# Designing a minibinder against a tail assembly chaperone

Target, a tail assembly chaperone or possibly one domain of it: MRKTITIDEKECKFKSSAAIPRMYRLKFNRDIFVDMDNIAKQMKVQERLKEDLKKAAEEKGEEFDESQFESNLPIHSLEMFENIAYLMHKHGDPSQPDDILEWIDQFEMFDIYKIFPEIMKMWNLENKQMSKAKKKKGK

Starting minibinder, 69 residues: NEENYDEDDRAAIRAVAIEAIRKIGRQNGLSDEEIKELLSLFREKLGDNVSKAADVADEVIRDFLEKRQ

In silico complex, binder last:
Amino acid sequence: MRKTITIDEKECKFKSSAAIPRMYRLKFNRDIFVDMDNIAKQMKVQERLKEDLKKAAEEKGEEFDESQFESNLPIHSLEMFENIAYLMHKHGDPSQPDDILEWIDQFEMFDIYKIFPEIMKMWNLENKQMSKAKKKKGK
Amino acid sequence: NEENYDEDDRAAIRAVAIEAIRKIGRQNGLSDEEIKELLSLFREKLGDNVSKAADVADEVIRDFLEKRQ
């Protein structure tokens, strides 16, 4: 799957494919399926907390200012997301730097996190295709 | 799973493996010339079989470092 996502007025070409899990293990010595599951769980916790605070404000007749909500993702999860986004961008556009720190320096701080829903969507669609192919294997 | 890889996939896996070899080589004190030699051995031994990139990388690094002893 290929998708162009605009970040900081730059058109960034992303690709997710069956190669991403192997690239992730080669570069980071980690399992992308485990890491994405942990990130998704932590994001669900933060979203539920936000909704609980919003409901509490409404019960008091107050307006909840979502801009004041602090997301408390662990630093480890933020790094895993950056690593995954980097690989998908590098795969979609091989001209991107080989050094992830050099790649990160191209963006305003944390603008990459704004594309998390689109990255997760690409991953979930690709993961479904890989799981379906494995179930159809003969032996 | 090499049958699920297109040519962009193969190129990307190879590129990531090459970068990993450079990192390990520098961590072990190899010069740029030694890293170029290590990468040449890696490319020769890997051929088109990107599924074995990790195994081949480990093998060529281990053999290269042993010769340096």

The site centres on the target's helical residues A19, R22, M23, R25, L26, K27, L87 and H91, with R2 and K15 on strands and S17, A18 and D98 in loops. The binder approaches it with its N-terminal loop, helix 1, helix 3 and the loop leading into helix 3.

All structures and binding effects here are computed predictions, not experimental findings. Mutations always refer to the binder. Each variant is compared with the parent sequence, meaning the best design up to that point.

## D8E+A12V+E19N

What happens when D8E+A12V+E19N alters helix 1? The combination is predicted to be neutral, so the parent sequence stays.

The binder nevertheless sits differently. D8 forms salt bridges with target R2 and K15, whereas E8 pairs with target K128. Position 12 moves from target M23 and H91 to I39 and M120, and position 19 leaves target D98 to hydrogen-bond with S77 and the P74 backbone. A similar rank can therefore conceal a different interface.

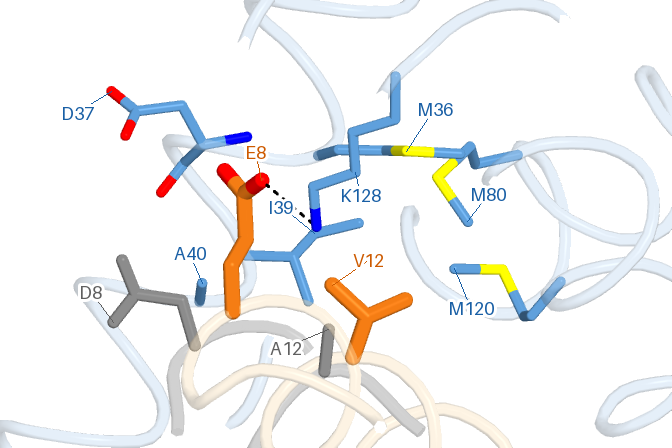
D8E+A12V near target D37, I39, M120 and K128, with the old binder overlaid on the new pose, old side chains gray, new ones orange and target residues blue. Throughout, dashed lines are the polar contacts of just the one model drawn; the text counts only contacts that most of the models share.

## D9R

How does the charge reversal D9R in helix 1 fare? It ranks lower and is dropped.

D9 forms a salt bridge with target K15, hydrogen-bonds to S17 and H91, and rests against A19. R9 instead lies against target M120 in a different pose. A long, positive side chain probably cannot replace a compact carboxylate that accepts hydrogen bonds beside a lysine.

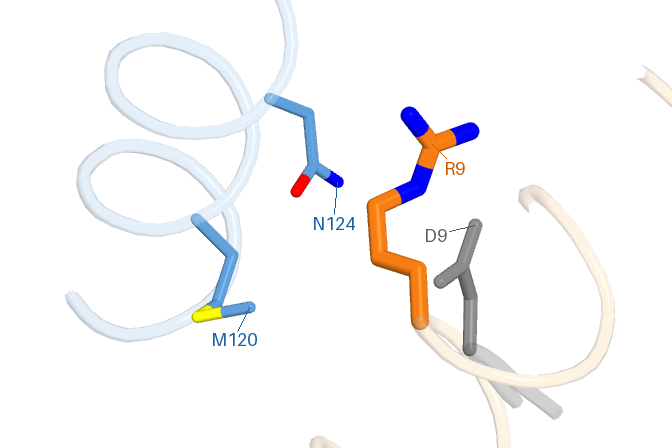
D9R near target M120 and N124, with the old binder overlaid on the new pose.

## N4D+Y5F+V16E

What does N4D+Y5F+V16E do in the N-terminal loop and helix 1? It is predicted to stabilize the complex and becomes the parent sequence.

Position 4 only grazes target A18 in either form. F5 gives up tyrosine's hydrogen bond to target R22, but lies against that residue as well as A18 and A19. E16, like valine, contacts target M23, L26 and K27, while binder A53 loses its packing against L26.

The phenyl ring may suit the small alanines and arginine's aliphatic stem, and glutamate may suit the positive surroundings of K27. No single mutation can be credited.

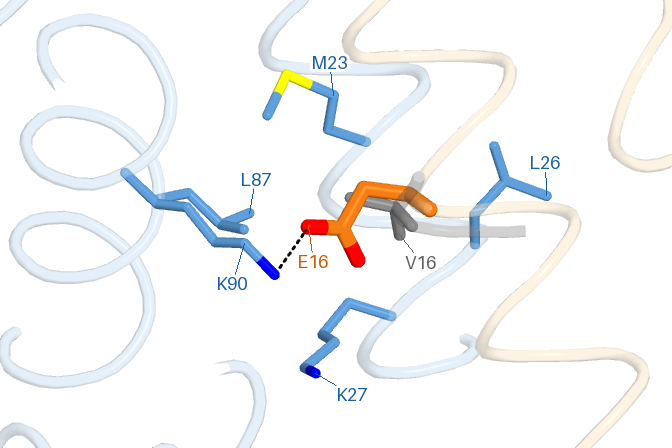
V16E among target M23, L26, K27, L87 and K90.

## A12L

What follows from A12L in helix 1? The predicted loss is large, and alanine stays.

A12 sits against target M23, but with leucine the binder cannot be placed reliably. The likely explanation is a lack of room where the helices meet. That would also fit the changed pose of the earlier variant containing A12V.

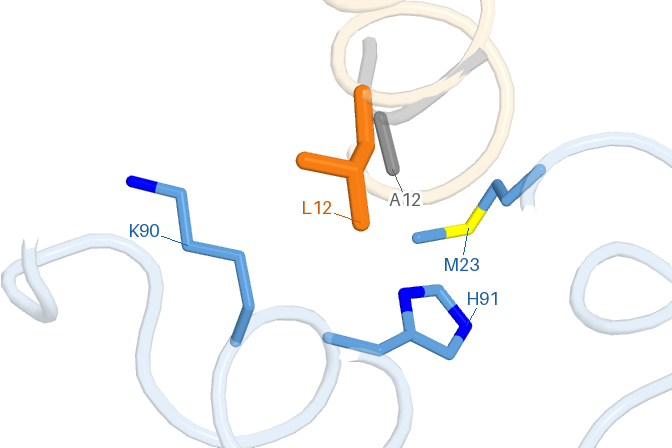
A12L beside target M23, K90 and H91.

## F5Q

How does the N-terminal loop respond to F5Q? This variant ranks far lower and is discarded.

F5 covers target A18, A19 and R22, whereas the glutamine variant has no dependable pose. A flexible, polar side chain probably cannot supply the broad nonpolar face of an aromatic ring.

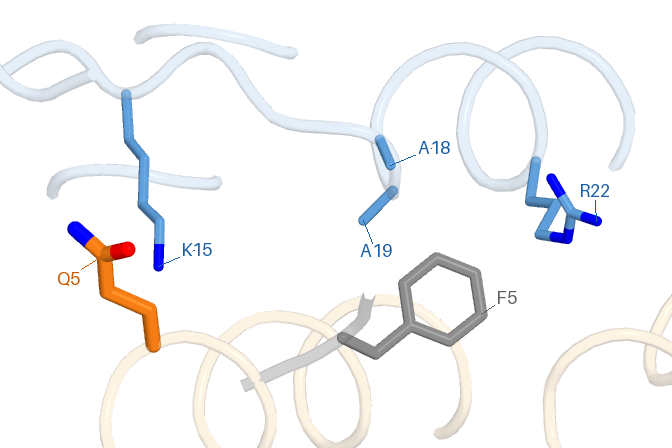
F5Q near target K15, A18, A19 and R22, with the variant overlaid on the earlier pose.

## I13V+E19T+D55G

What comes of I13V+E19T+D55G, spanning helices 1 and 3? The set is expected to hurt binding and is not kept.

I13 reaches target A19 and R22, while the shorter valine retains only A19. T19 largely withdraws from target D98, removing a close approach of like charges. G55 loses aspartate's salt bridge to target R25, and glycine also tends to weaken helices. The losses at 13 and 55 could outweigh any relief at 19, but their shares are unknown.

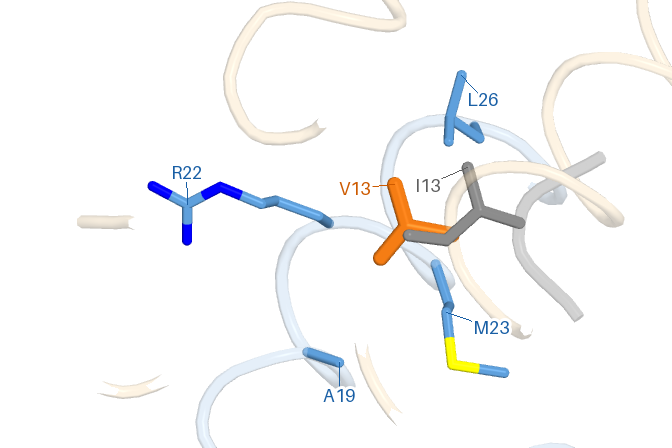
I13V beside target A19, R22, M23 and L26.

## A54V

What is the effect of A54V in helix 3? It is predicted to be beneficial, and the variant becomes the parent sequence.

Alanine contacts target R25 and L26. Valine keeps both and also reaches R22, although binder E19 stops resting against target D98. The extra methyl groups appear to fill space between the leucine and the arginine stems. Charged residues such as arginine can offer useful nonpolar surface too.

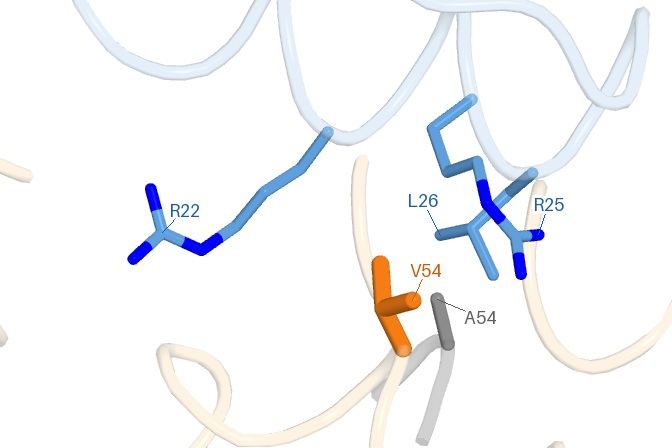
A54V beside target R22, R25 and L26.

## D58E

How does D58E in helix 3 compare? It ranks about the same, so D58 remains.

Both acids form a salt bridge with target R25. The flexible arginine can presumably meet a carboxylate at either length.

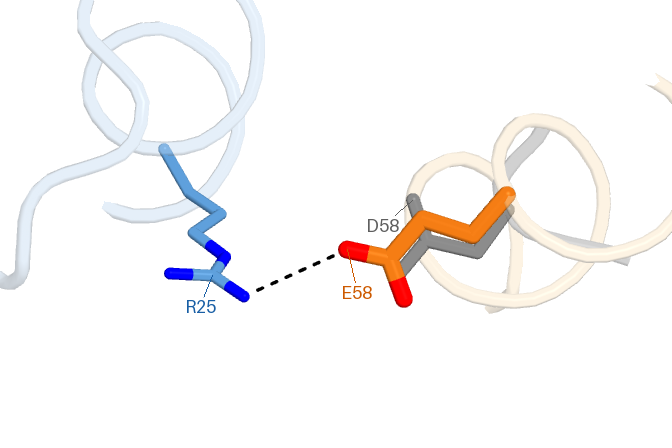
D58E beside target R25.

## I13T

Where does I13T in helix 1 leave the design? A large loss is predicted, and isoleucine is retained.

I13 nestles against target A19 and R22, but the threonine variant yields no trustworthy placement. Threonine keeps the branching while being shorter and more polar. Together with the variant containing I13V, this suggests that the position needs nonpolar reach.

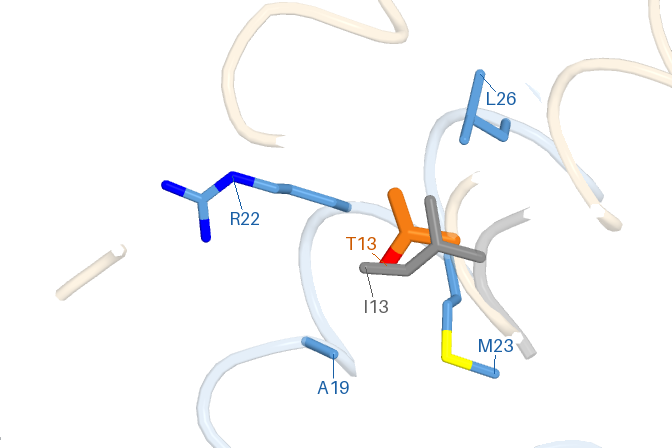
I13T beside target A19, R22, M23 and L26.

## D8Q+S51E+A53W

What does the model make of D8Q+S51E+A53W? It is predicted to destabilize the complex greatly and is set aside.

In helix 1, Q8 trades a salt bridge with target R2 for hydrogen bonds to R2, K15 and the H91 backbone. In the loop, position 51 swaps a backbone hydrogen bond to target R22 for a salt bridge. In helix 3, W53 loses alanine's faint contact with target L26.

Meanwhile, binder V54 parts from target R22 and R25, and binder D58 loses its bridge to R25. Tryptophan may be displacing helix 3, though the mutations are not separated. New polar contacts do not guarantee a gain.

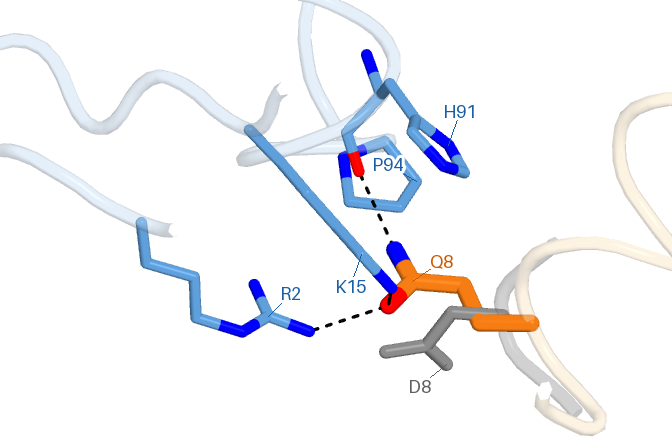
D8Q near target R2, K15, H91 and P94.

## N1S+N49D+A57V

How does N1S+N49D+A57V, at two loop positions and one in helix 3, turn out? No real change is predicted, and the parent sequence stands.

S1 loses a marginal contact with target R22, and position 49 has no consistent partner in either form. V57 meets target L26 more fully than alanine does, yet the combination gains nothing overall.

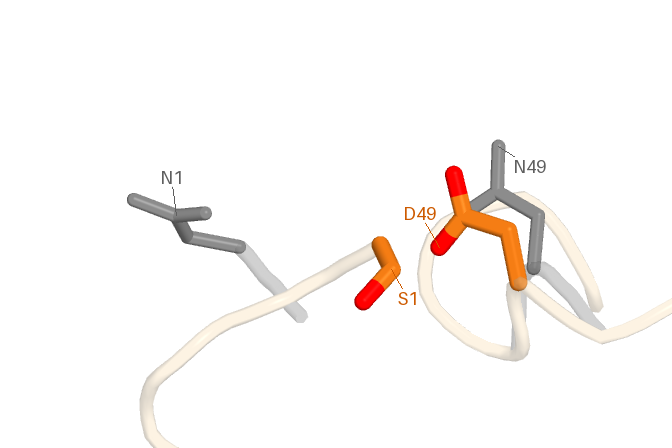
N1S+N49D with the old binder overlaid on the new pose and no target residue close enough to draw.

## F5V

What happens with F5V in the N-terminal loop? It is expected to hurt binding severely, so F5 stays.

Phenylalanine spans target A18, A19 and R22, while valine holds no lasting contact with the target. Since glutamine also fares poorly, the position seems to need a ring's size and flat shape as well as its nonpolar character.

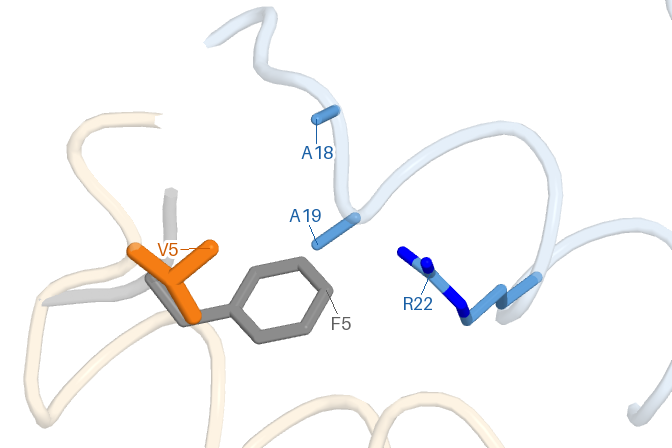
F5V near target A18, A19 and R22.

## D6E+E19D+A57D

How does the acidic set D6E+E19D+A57D perform? It ranks far below the parent sequence and is dropped.

Loop position 6 keeps its salt bridge to target K15, and binder D8 gains one. In helix 1, E19 bridges to target K27 while lying near D98; D19 keeps the bridge without that repulsion. However, binder K23 now approaches the similarly charged target K27.

In helix 3, D57 presses against target L26, which alanine only brushes. Placing a charge against leucine is a plausible cost, though this variant does not isolate it.

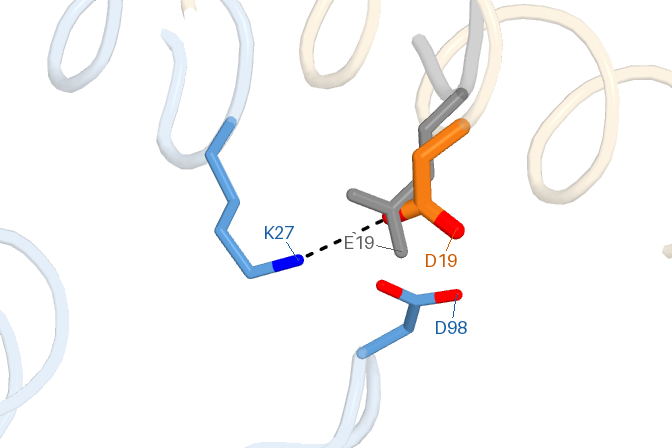
E19D near target K27 and D98.

## E33A

What does E33A do in helix 2? The mutation is predicted to be neutral and is not adopted.

Neither residue makes a persistent contact with the target, which probably explains the indifference.

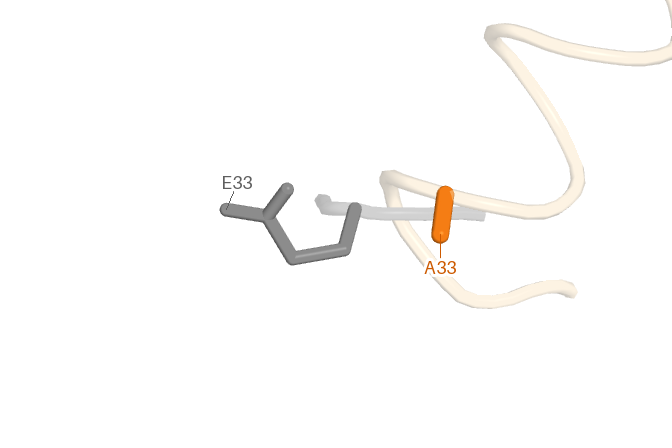
E33A, with no target residue close enough to draw.

## N1E+F5E+D8Q

What results from N1E+F5E+D8Q near the N terminus? The model predicts a large loss, and the parent sequence is kept.

Originally N1 grazes target R22, F5 covers target A18, A19 and R22, and D8 pairs with target R2. The variant has no reliable pose. Losing the ring is a likely contributor, given F5Q and F5V, but D8Q also appears in another poorly ranked combination and may share the responsibility.

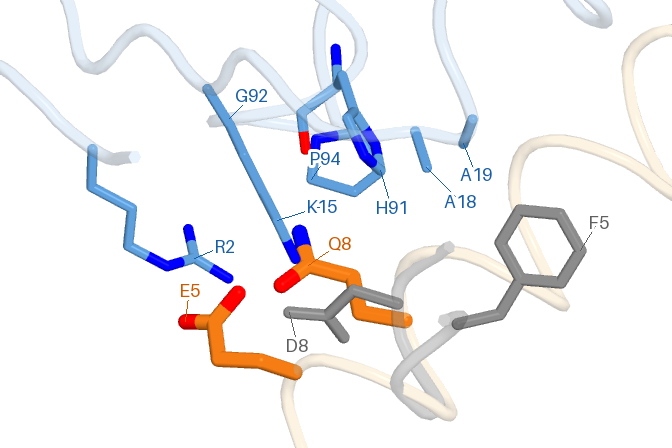
F5E+D8Q near target R2, K15, A18, A19 and H91, with the variant overlaid on the earlier pose.

## D4Q+D6E+S51R

How do the loop mutations D4Q+D6E+S51R fare? They rank roughly level with the parent sequence, which stays.

Q4 loses a slight contact with target A18. E6 preserves the salt bridge to target K15, and binder D8 gains one there. R51 brings a positive charge near target R22 but retains serine's backbone hydrogen bond to it. That bond needs no particular side chain, which may explain the tolerance.

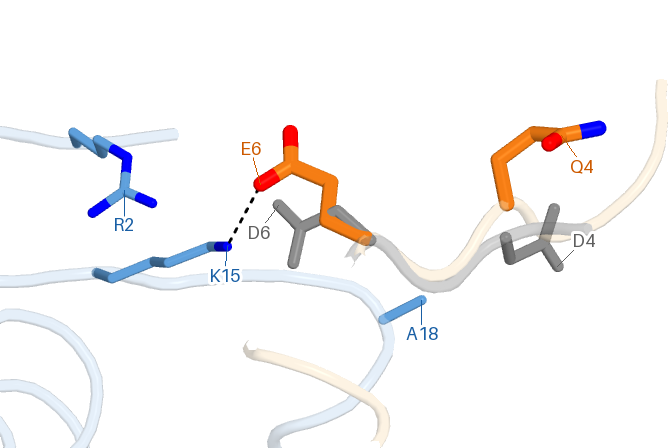
D4Q+D6E near target R2, K15 and A18.

## E19D

What does E19D do alone in helix 1? Its predicted effect is neutral, and E19 remains.

The shorter acid loses the salt bridge to target K27 and stays near the negative target D98, so that bridge seems to contribute little. D6E also occurs in a neutral variant, making A57D the leading suspect in D6E+E19D+A57D, although combined effects remain possible.

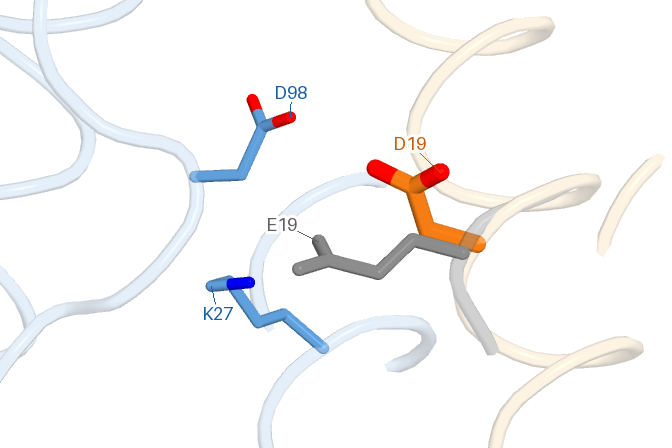
E19D beside target K27 and D98.

## A53L

What is the outcome of A53L in helix 3? It is predicted to be strongly deleterious and is not carried forward.

Leucine contacts target L26 more fully than alanine, binder D8 gains a bridge to target K15, and binder V50 gains a backbone hydrogen bond to target R22. Yet binder F5, S51 and V54 all lose their contacts with R22. Bulk at 53 probably disturbs the fit around that arginine, consistent with the variant containing A53W.

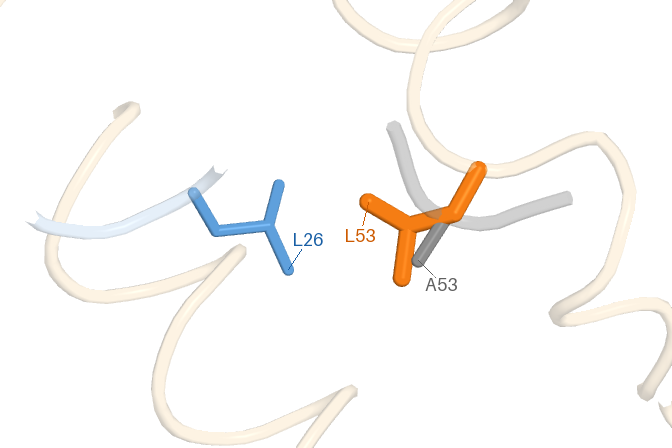
A53L beside target L26.

## The final design

The best design carries N4D+Y5F+V16E+A54V. It ranks far higher than the starting sequence, and its interface is predicted with confidence.

Final sequence: NEEDFDEDDRAAIRAEAIEAIRKIGRQNGLSDEEIKELLSLFREKLGDNVSKAVDVADEVIRDFLEKRQ

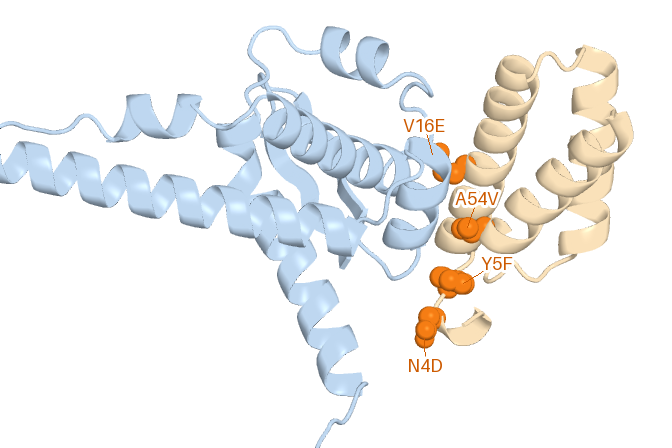
The final complex, with the target pale blue, the binder pale orange and side chains that differ from the start as orange spheres.

## What this target wants from a binder

The predictions favor nonpolar packing along the target helix, surrounded by acids. They prefer an aromatic ring at binder position 5 over target A18, A19 and R22, isoleucine at 13 against A19 and R22, and valine at 54 against R22, R25 and L26. Small alanines suit 12, facing target M23, and 53, near L26. Binder E16 and A17 complete this surface, though neither is tested alone.

Among the acids, the model favors binder D9, which links target K15, S17 and H91. Binder D6 and D8 pair with target K15 and R2, and either acid serves at 58 opposite R25. Position 51 hydrogen-bonds through its backbone to target R22.

The predictions argue against losing the ring at 5, reversing the charge at 9, making 13 smaller and polar, or adding bulk at 12 or 53. More tentatively, they disfavor an acid at 57 against target L26. They favor filling space only where the existing contacts around target R22 survive.